A tryptophan on a β-strand, with histidine, tyrosine and phenylalanine rings nearby, gives this site on the bleomycin resistance protein its character. The binder set against it is a miniprotein of 90 residues. All structures and binding outcomes described here come from computation, not measurement.

The target's sequence is: MPKLGAVTPILRIFDIAKAREFYVGFLGLEVQWEHRFDDNAPLYMAVGRDGCVLHLSEHHGDGAPGIAVRIKVEDIAALHRELIGKNYRFARPGLEETPWKSREISVADPFGNRLHFYEEMAA

The starting binder's sequence is: MRYPARSAAGNEYLLEPHPARERAGERALVRFDVYDAATGRFLASATVRLRYAGDPSVSYEAQVEDAVRRFGPHIDEFVAFVERRRREHQ

The two are predicted to dock like this:
Amino acid sequence: MPKLGAVTPILRIFDIAKAREFYVGFLGLEVQWEHRFDDNAPLYMAVGRDGCVLHLSEHHGDGAPGIAVRIKVEDIAALHRELIGKNYRFARPGLEETPWKSREISVADPFGNRLHFYEEMAA
Amino acid sequence: MRYPARSAAGNEYLLEPHPARERAGERALVRFDVYDAATGRFLASATVRLRYAGDPSVSYEAQVEDAVRRFGPHIDEFVAFVERRRREHQ
């Protein structure tokens, strides 16, 4: 039986320095590799942390305006403390509790990509 | 020199390092030419950041070995990405 596995979202970026500040500096992701077809071509980056992998692309045609991704987290309270402790100037996310037994942190990158971190609460 | 690397799925590659420079001149990079170990075929080139760039206590060879270890688990994904993009550009 074929099995579907993890998803790797491709997110459009427009400024490499701002992308690194948000995804590496703020979110604590690590750059796994970068690629250009030549020295003047758009950059493509793979970033990740634990089991979460995102691709960040300067390429026209990658991503979509207003895309959002949901990312499951183990110990979202610890993630929240980590993110607040970074003092990132453009986001001070709250930790929100939903009526359907989850806690969530929502952030937007500088390019309009939205990330929703969530953890389901034990019953 | 070519460094052996094995992906999480067990695919074997050879990585040939070349010095690389960021466009902005920020951090030291290494460019790996990636070869299929079984056939010797060149697959693609990936750029990986050297974690200890500018640290005189870490030799260049040790920095490259660290980069090989960090890139290894991701080589299958990288090769698949480049192969897909080549088809899109043809």

The binder's fourth strand pairs, through the backbone of Thr47, with that of target Glu34. Its second helix lays Glu77, Phe78, Phe81, Val82 and Arg85 across the target's aromatic patch of Trp33, His35, Phe37, Tyr44 and His55. Each trial makes its swaps in the binder and is judged against the parent sequence, the best design up to that point.

The first trial puts tyrosine in place of Val48 and leucine in place of Arg85, and is predicted to diminish binding greatly. Val48, on the fourth strand, only grazes target Gln32, whereas Arg85 lies against target Phe37 and Tyr44 and forms a salt bridge with Asp62. Leucine cannot supply that charge, but the variant has no reliable modelled pose, and either swap could be responsible.

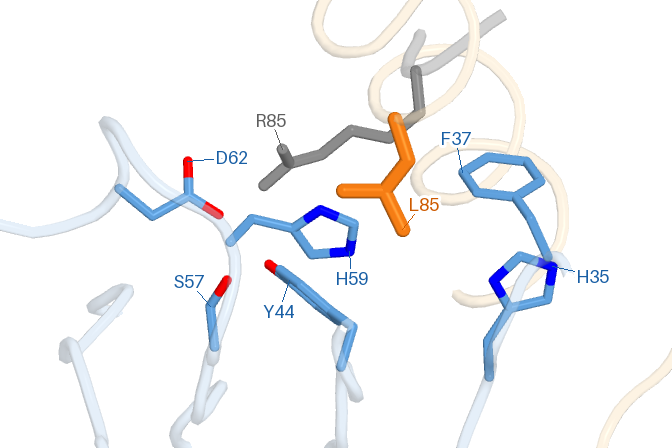
Leucine (orange) in place of binder Arg85 (gray), with target residues in blue, including Phe37, Tyr44 and Asp62. Only one of the repeated predictions is pictured each time, with dashes for its possible hydrogen bonds; some don't hold up in repeat predictions, and the text doesn't count them.

Methionine in place of Arg23, with glutamate in place of Arg85, is predicted to diminish binding. Loop position 23 makes no lasting contact before or after. Glu85 still rests on target Phe37, but brings a negative charge close to Asp62, so an attraction turned into a repulsion is the likely cause.

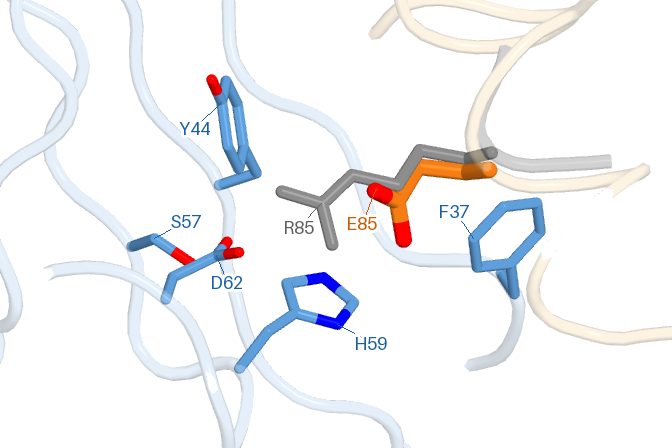
Glutamate in place of binder Arg85, with target Phe37, Tyr44 and Asp62.

With proline in place of Phe78 and alanine in place of Phe81, predicted binding diminishes. Both original rings lie on target Trp33 and His35. Pro78 keeps only Trp33, and Ala81 keeps only target Tyr44. Lost packing and proline's tendency to disrupt a helix plausibly outweigh the contacts that binder Glu77 and Arg85 pick up.

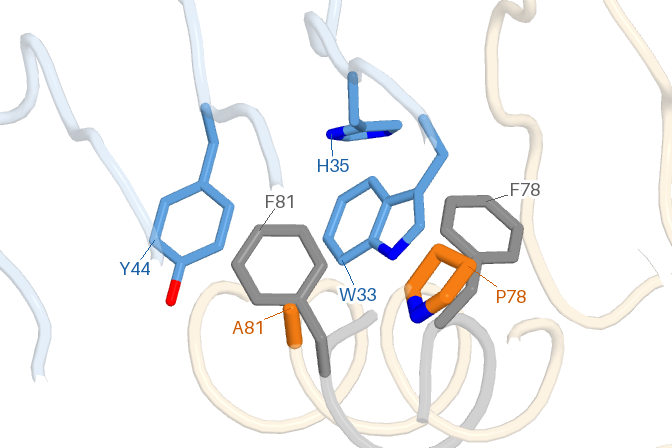
Proline and alanine in place of binder Phe78 and Phe81, with target Trp33, His35 and Tyr44.

Glutamine in place of Ser45 and phenylalanine in place of Glu77 are together predicted to diminish binding. Position 45, on the fourth strand, stays at the fringe of the interface. Phe77 leans on target Trp33 and His55 but cannot make glutamate's hydrogen bond to His55. The binder also shifts, and its Phe81 leaves target His35, suggesting that another ring fits poorly here.

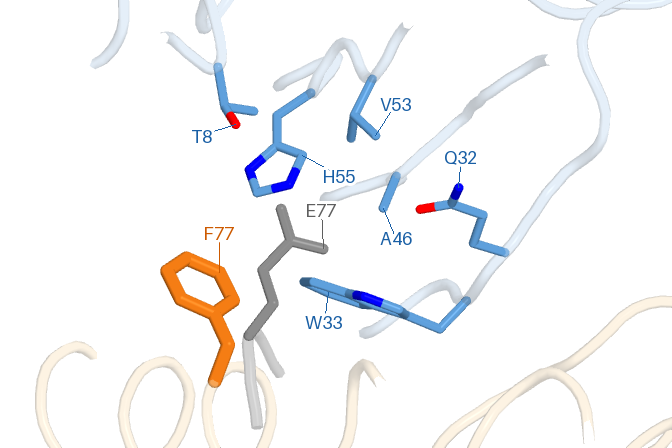
Phenylalanine in place of binder Glu77, with target Gln32, Trp33 and His55.

The next trial, methionine in place of both Phe71 and Glu77, diminishes predicted binding. Phe71, on the first helix, sits against target Trp33, which Met71 merely brushes. Met77 still touches target His55, but without the hydrogen bond. Either loss could account for the result.

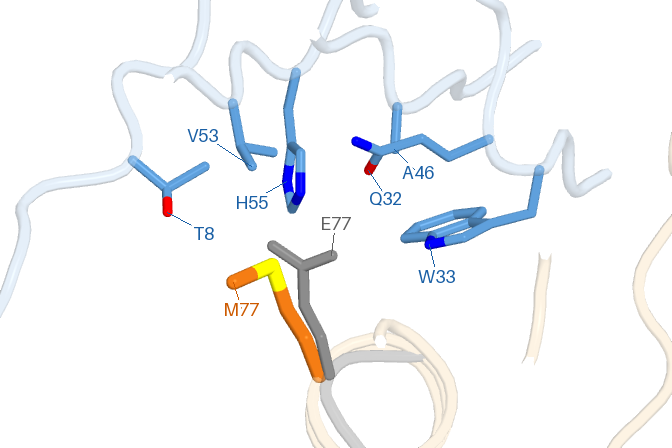
Methionine in place of binder Glu77, with target Trp33, Val53 and His55.

Binding is predicted to diminish with tyrosine in place of both Thr47 and Phe78. In the parent sequence, Thr47 pairs with target Glu34, and Phe78 covers target Trp33 and His35. The variant cannot be placed on the target with confidence, so its contacts offer no explanation.

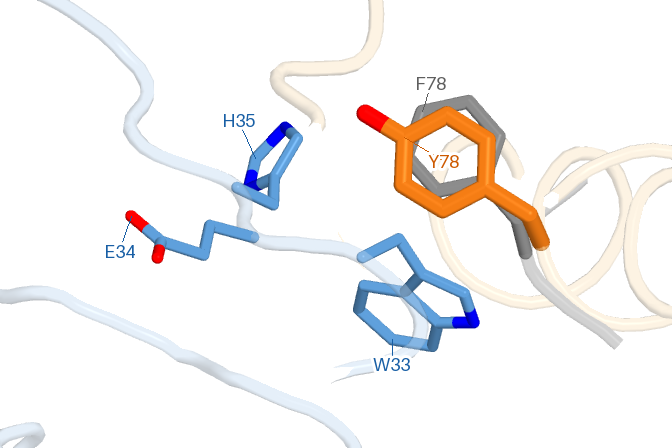
Tyrosine in place of binder Phe78, with target Trp33, Glu34 and His35.

Isoleucine in place of Thr47 and phenylalanine in place of Arg84 leave predicted binding about the same. Ile47, β-branched like threonine and well suited to a strand, keeps the backbone bond to target Glu34 and adds packing against it. Position 84, on the second helix, gives up only a glancing touch on target Ile10 and Tyr44. Neither swap is kept.

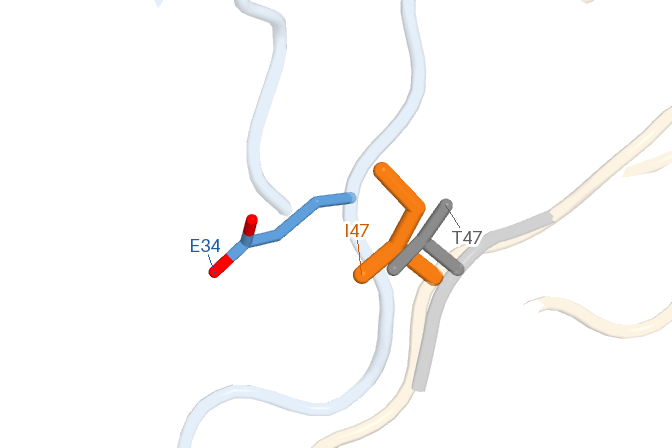
Isoleucine in place of binder Thr47, with target Glu34.

With threonine in place of Glu22 and arginine in place of Ala24, binding is predicted to hold steady. Neither loop position has a persistent partner on the target before or after, which probably explains why the change in charge matters little. The starting design remains the parent sequence.

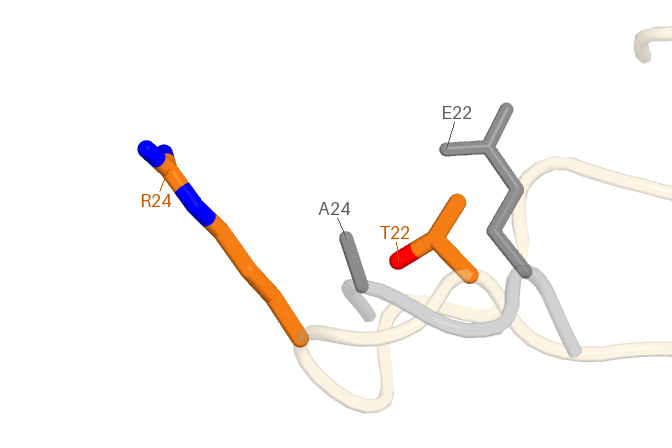
Threonine and arginine in place of binder Glu22 and Ala24, with the old binder laid onto the new pose and no target residue near enough to draw.

Aspartate in place of Glu77, with histidine in place of Phe78, is predicted to boost binding. The shorter acid keeps the hydrogen bond to target His55 and adds one to Trp33, whose indole NH is a natural partner for a carboxylate. His78 preserves ring packing on Trp33 while hydrogen-bonding to target His35. Binder Ser45 also gains a backbone hydrogen bond to His35, and Phe81 reaches target Phe37. A better match to the polar edges of the target's rings may underlie the gain, and both swaps enter the parent sequence.

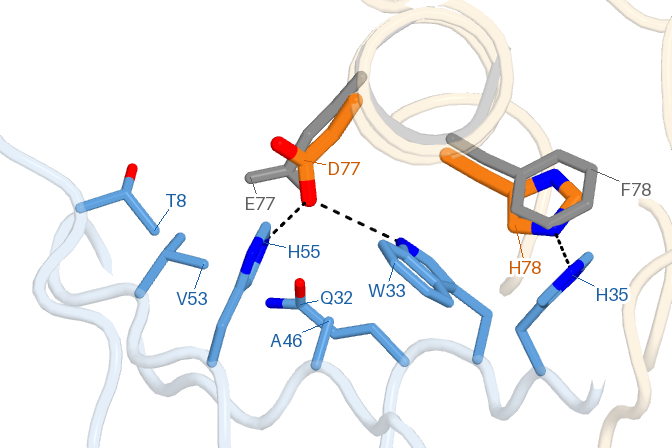
Aspartate and histidine in place of binder Glu77 and Phe78, with target Trp33, His35 and His55.

Serine in place of Phe81 and isoleucine in place of Val82 make little difference to predicted binding. Ser81 retains target Trp33 but loses His35, Phe37 and Tyr44, while Ile82 meets His35 as valine does. The hydrogen bonds from binder Ser45 and His78 to His35 also disappear. New packing of binder Arg85 on target Tyr44 and His59 may compensate, though the contacts do not fully explain such tolerance. The parent sequence stands.

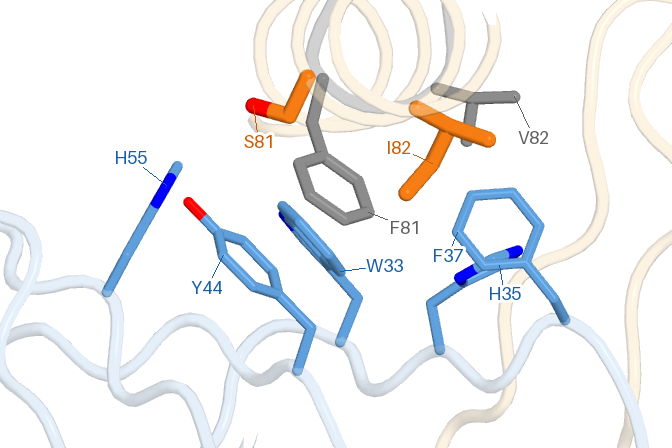
Serine and isoleucine in place of binder Phe81 and Val82, with target Trp33, His35, Phe37 and Tyr44.

A trial of isoleucine in place of Phe81 and glutamate in place of Arg85 diminishes predicted binding. Ile81 holds target Trp33 and Tyr44 but not His35 or Phe37. Glu85 hydrogen-bonds to target His35 and His59, and binder Arg84 takes over the salt bridge to Asp62. These gains apparently fall short, as binder Asp77 and His78 lose their hydrogen bonds to the target.

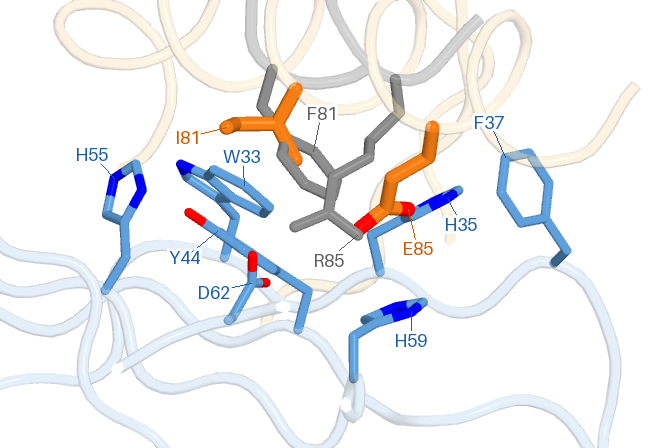
Isoleucine and glutamate in place of binder Phe81 and Arg85, with target His35, Tyr44, His59 and Asp62.

Tyrosine in place of Phe71 and histidine in place of Phe81 are predicted to diminish binding sharply. Tyr71 still lies on target Trp33, and His81 keeps Trp33 and Tyr44 while losing His35 and Phe37. The hydrogen bonds to target His35 go, and binder Arg27 approaches the like charge of target Arg20. Since the serine variant tolerates similar losses around position 81, the new hydroxyl or that repulsion may contribute, but the size of the drop is unexplained.

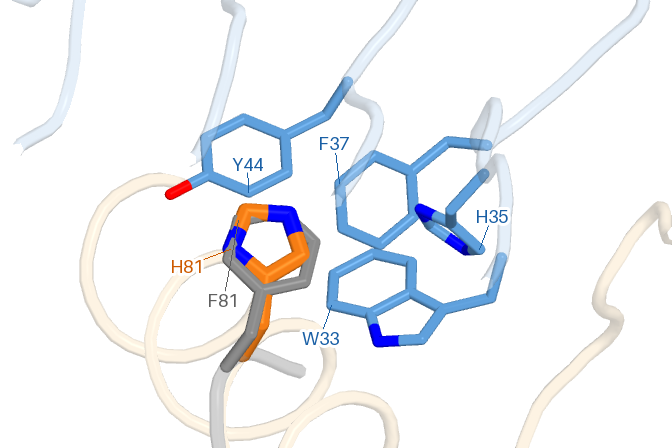
Histidine in place of binder Phe81, with target Trp33, His35, Phe37 and Tyr44.

With tryptophan in place of Thr47 and leucine in place of Phe81, predicted binding is greatly diminished. Trp47 keeps the backbone pairing and spreads over target Glu34 and His35, while Leu81 loses touch with His35 and Phe37. Binder Asp77 no longer hydrogen-bonds to target Trp33, nor His78 to His35. The bulky indole may disturb this polar arrangement, though its effect cannot be separated from leucine's.

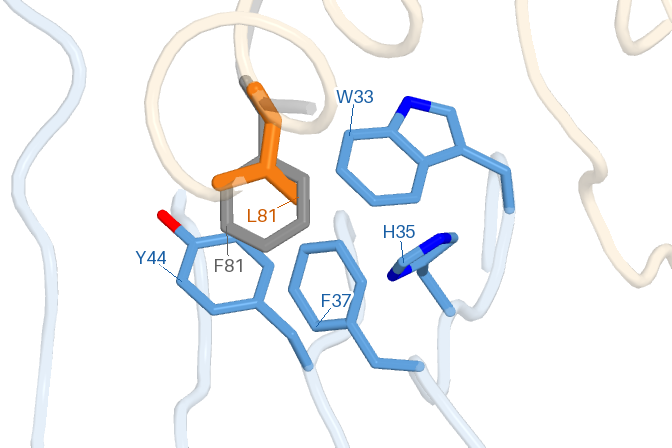
Leucine in place of binder Phe81, with target Trp33, His35, Phe37 and Tyr44.

Proline in place of Arg27 and aspartate in place of Thr47 boost predicted binding. In the parent sequence, loop residue Arg27 has no stable contact, whereas Pro27 settles against target Arg20. Asp47 keeps the backbone bond to target Glu34 and packs against it despite their shared charge. Binder Arg21 and Leu29 gain contact with target Asp39 and Glu34, respectively, although Phe81 slips off target Phe37. Binder Arg49 is also no longer close to Arg20, so relief of positive charge there is a plausible benefit. Both swaps are carried forward.

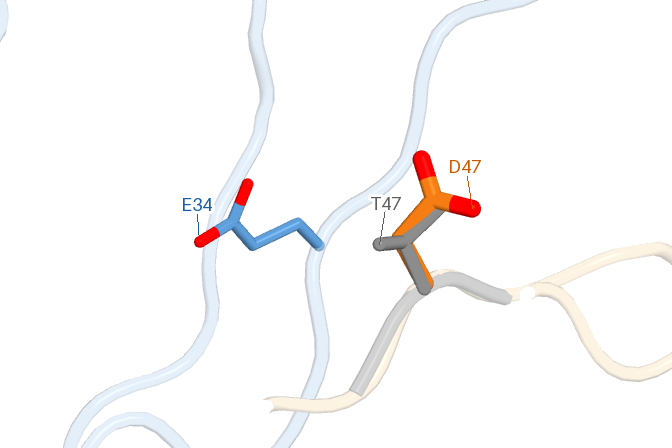
Aspartate in place of binder Thr47, with target Glu34.

Methionine in place of Phe81, with leucine in place of Glu88, leaves predicted binding essentially unchanged. The flexible methionine covers target Trp33, His35 and Tyr44 just as the ring does, suggesting that aromaticity is dispensable here. Position 88, farther along the helix, has no steady partner either way. The swaps are not retained.

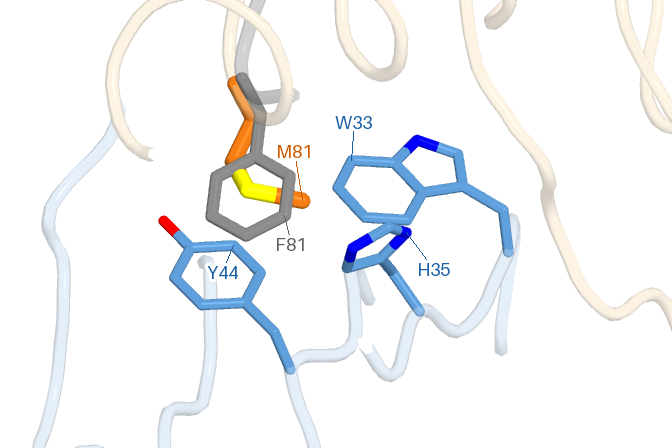
Methionine in place of binder Phe81, with target Trp33, His35 and Tyr44.

Putting proline in place of binder Ala46 and arginine in place of His74 is predicted to diminish binding. Position 46 still skims target Trp33 and Glu34, and loop position 74 still rests on target Gln32. However, binder Asp47 loses its packing on Glu34, and Val82 its packing on target His35. Proline may distort the fourth strand beside its pairing point.

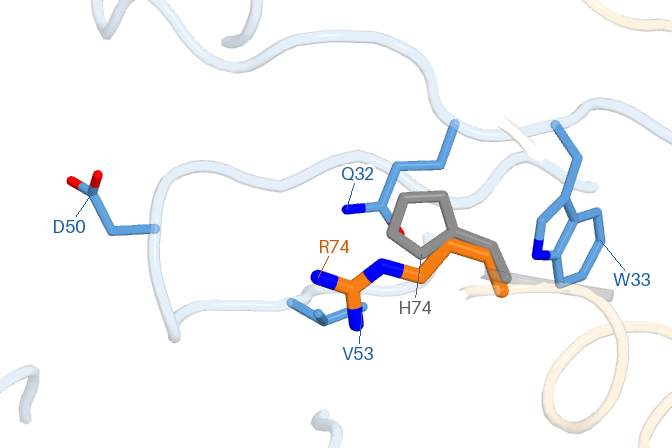
Arginine in place of binder His74, with target Gln32, Trp33 and Asp50.

With proline in place of Arg21 and isoleucine in place of Arg49, predicted binding gets a boost. In the loop, Pro21 only grazes target Asp39, against which the arginine packs. On the fourth strand, Ile49 replaces an unpartnered charge with a nonpolar contact to target Val31, a likely though unisolated source of the gain. Binder Phe81 regains target Phe37, while Leu29 leaves target Glu34. Both swaps are kept.

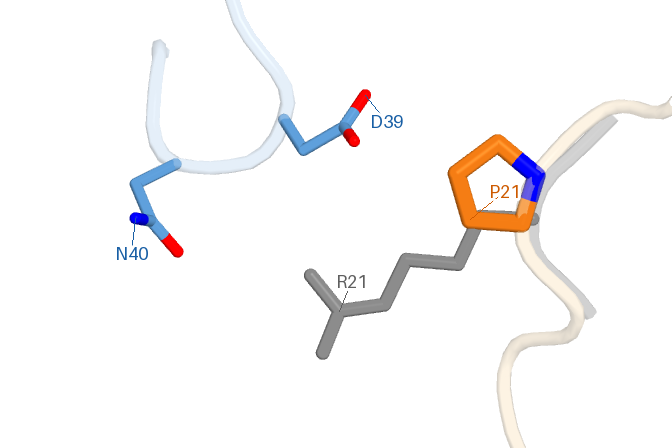
Proline in place of binder Arg21, with target Asp39 and Asn40.

The best design overall thus carries Pro21, Pro27, Asp47, Ile49, Asp77 and His78. Its interface is modelled with confidence, and it is predicted to bind far better than the start.

Its sequence is: MRYPARSAAGNEYLLEPHPAPERAGEPALVRFDVYDAATGRFLASADVILRYAGDPSVSYEAQVEDAVRRFGPHIDDHVAFVERRRREHQ

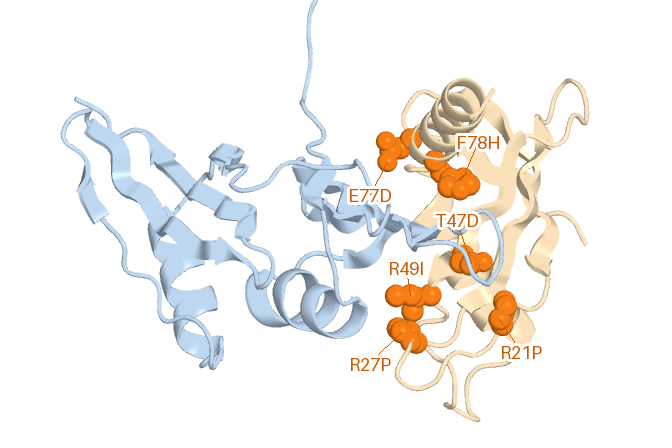
The whole final complex, with the target pale blue, the binder pale orange and the side chains that differ from the start as orange spheres.

The predictions favor a binder that surrounds target Trp33 with both packing and polar partners: phenylalanine at binder position 71, histidine at 78, and a short acid at 77 that hydrogen-bonds to target Trp33 and His55. Farther along the helix, they favor a branched nonpolar residue at 82 against target His35, and arginine at 85 to lie on target Phe37 and pair with Asp62. Phenylalanine or methionine at 81 spans the aromatic patch, although serine is tolerated alongside Ile82.

On the fourth strand, the predictions favor backbone pairing with target Glu34 through a modestly sized residue at 47, and a nonpolar side chain at 49 for target Val31. Near target Arg20 they favor neutral or acidic partners, such as the final binder's Pro27 and salt-bridging Glu26. They disfavor removing or reversing the charge at binder position 85, nonpolar residues at 77, large aromatics at 47, and proline within the pairing strand or the second helix, as opposed to the loop. Because the swaps come in pairs, each of these single-position preferences remains an inference.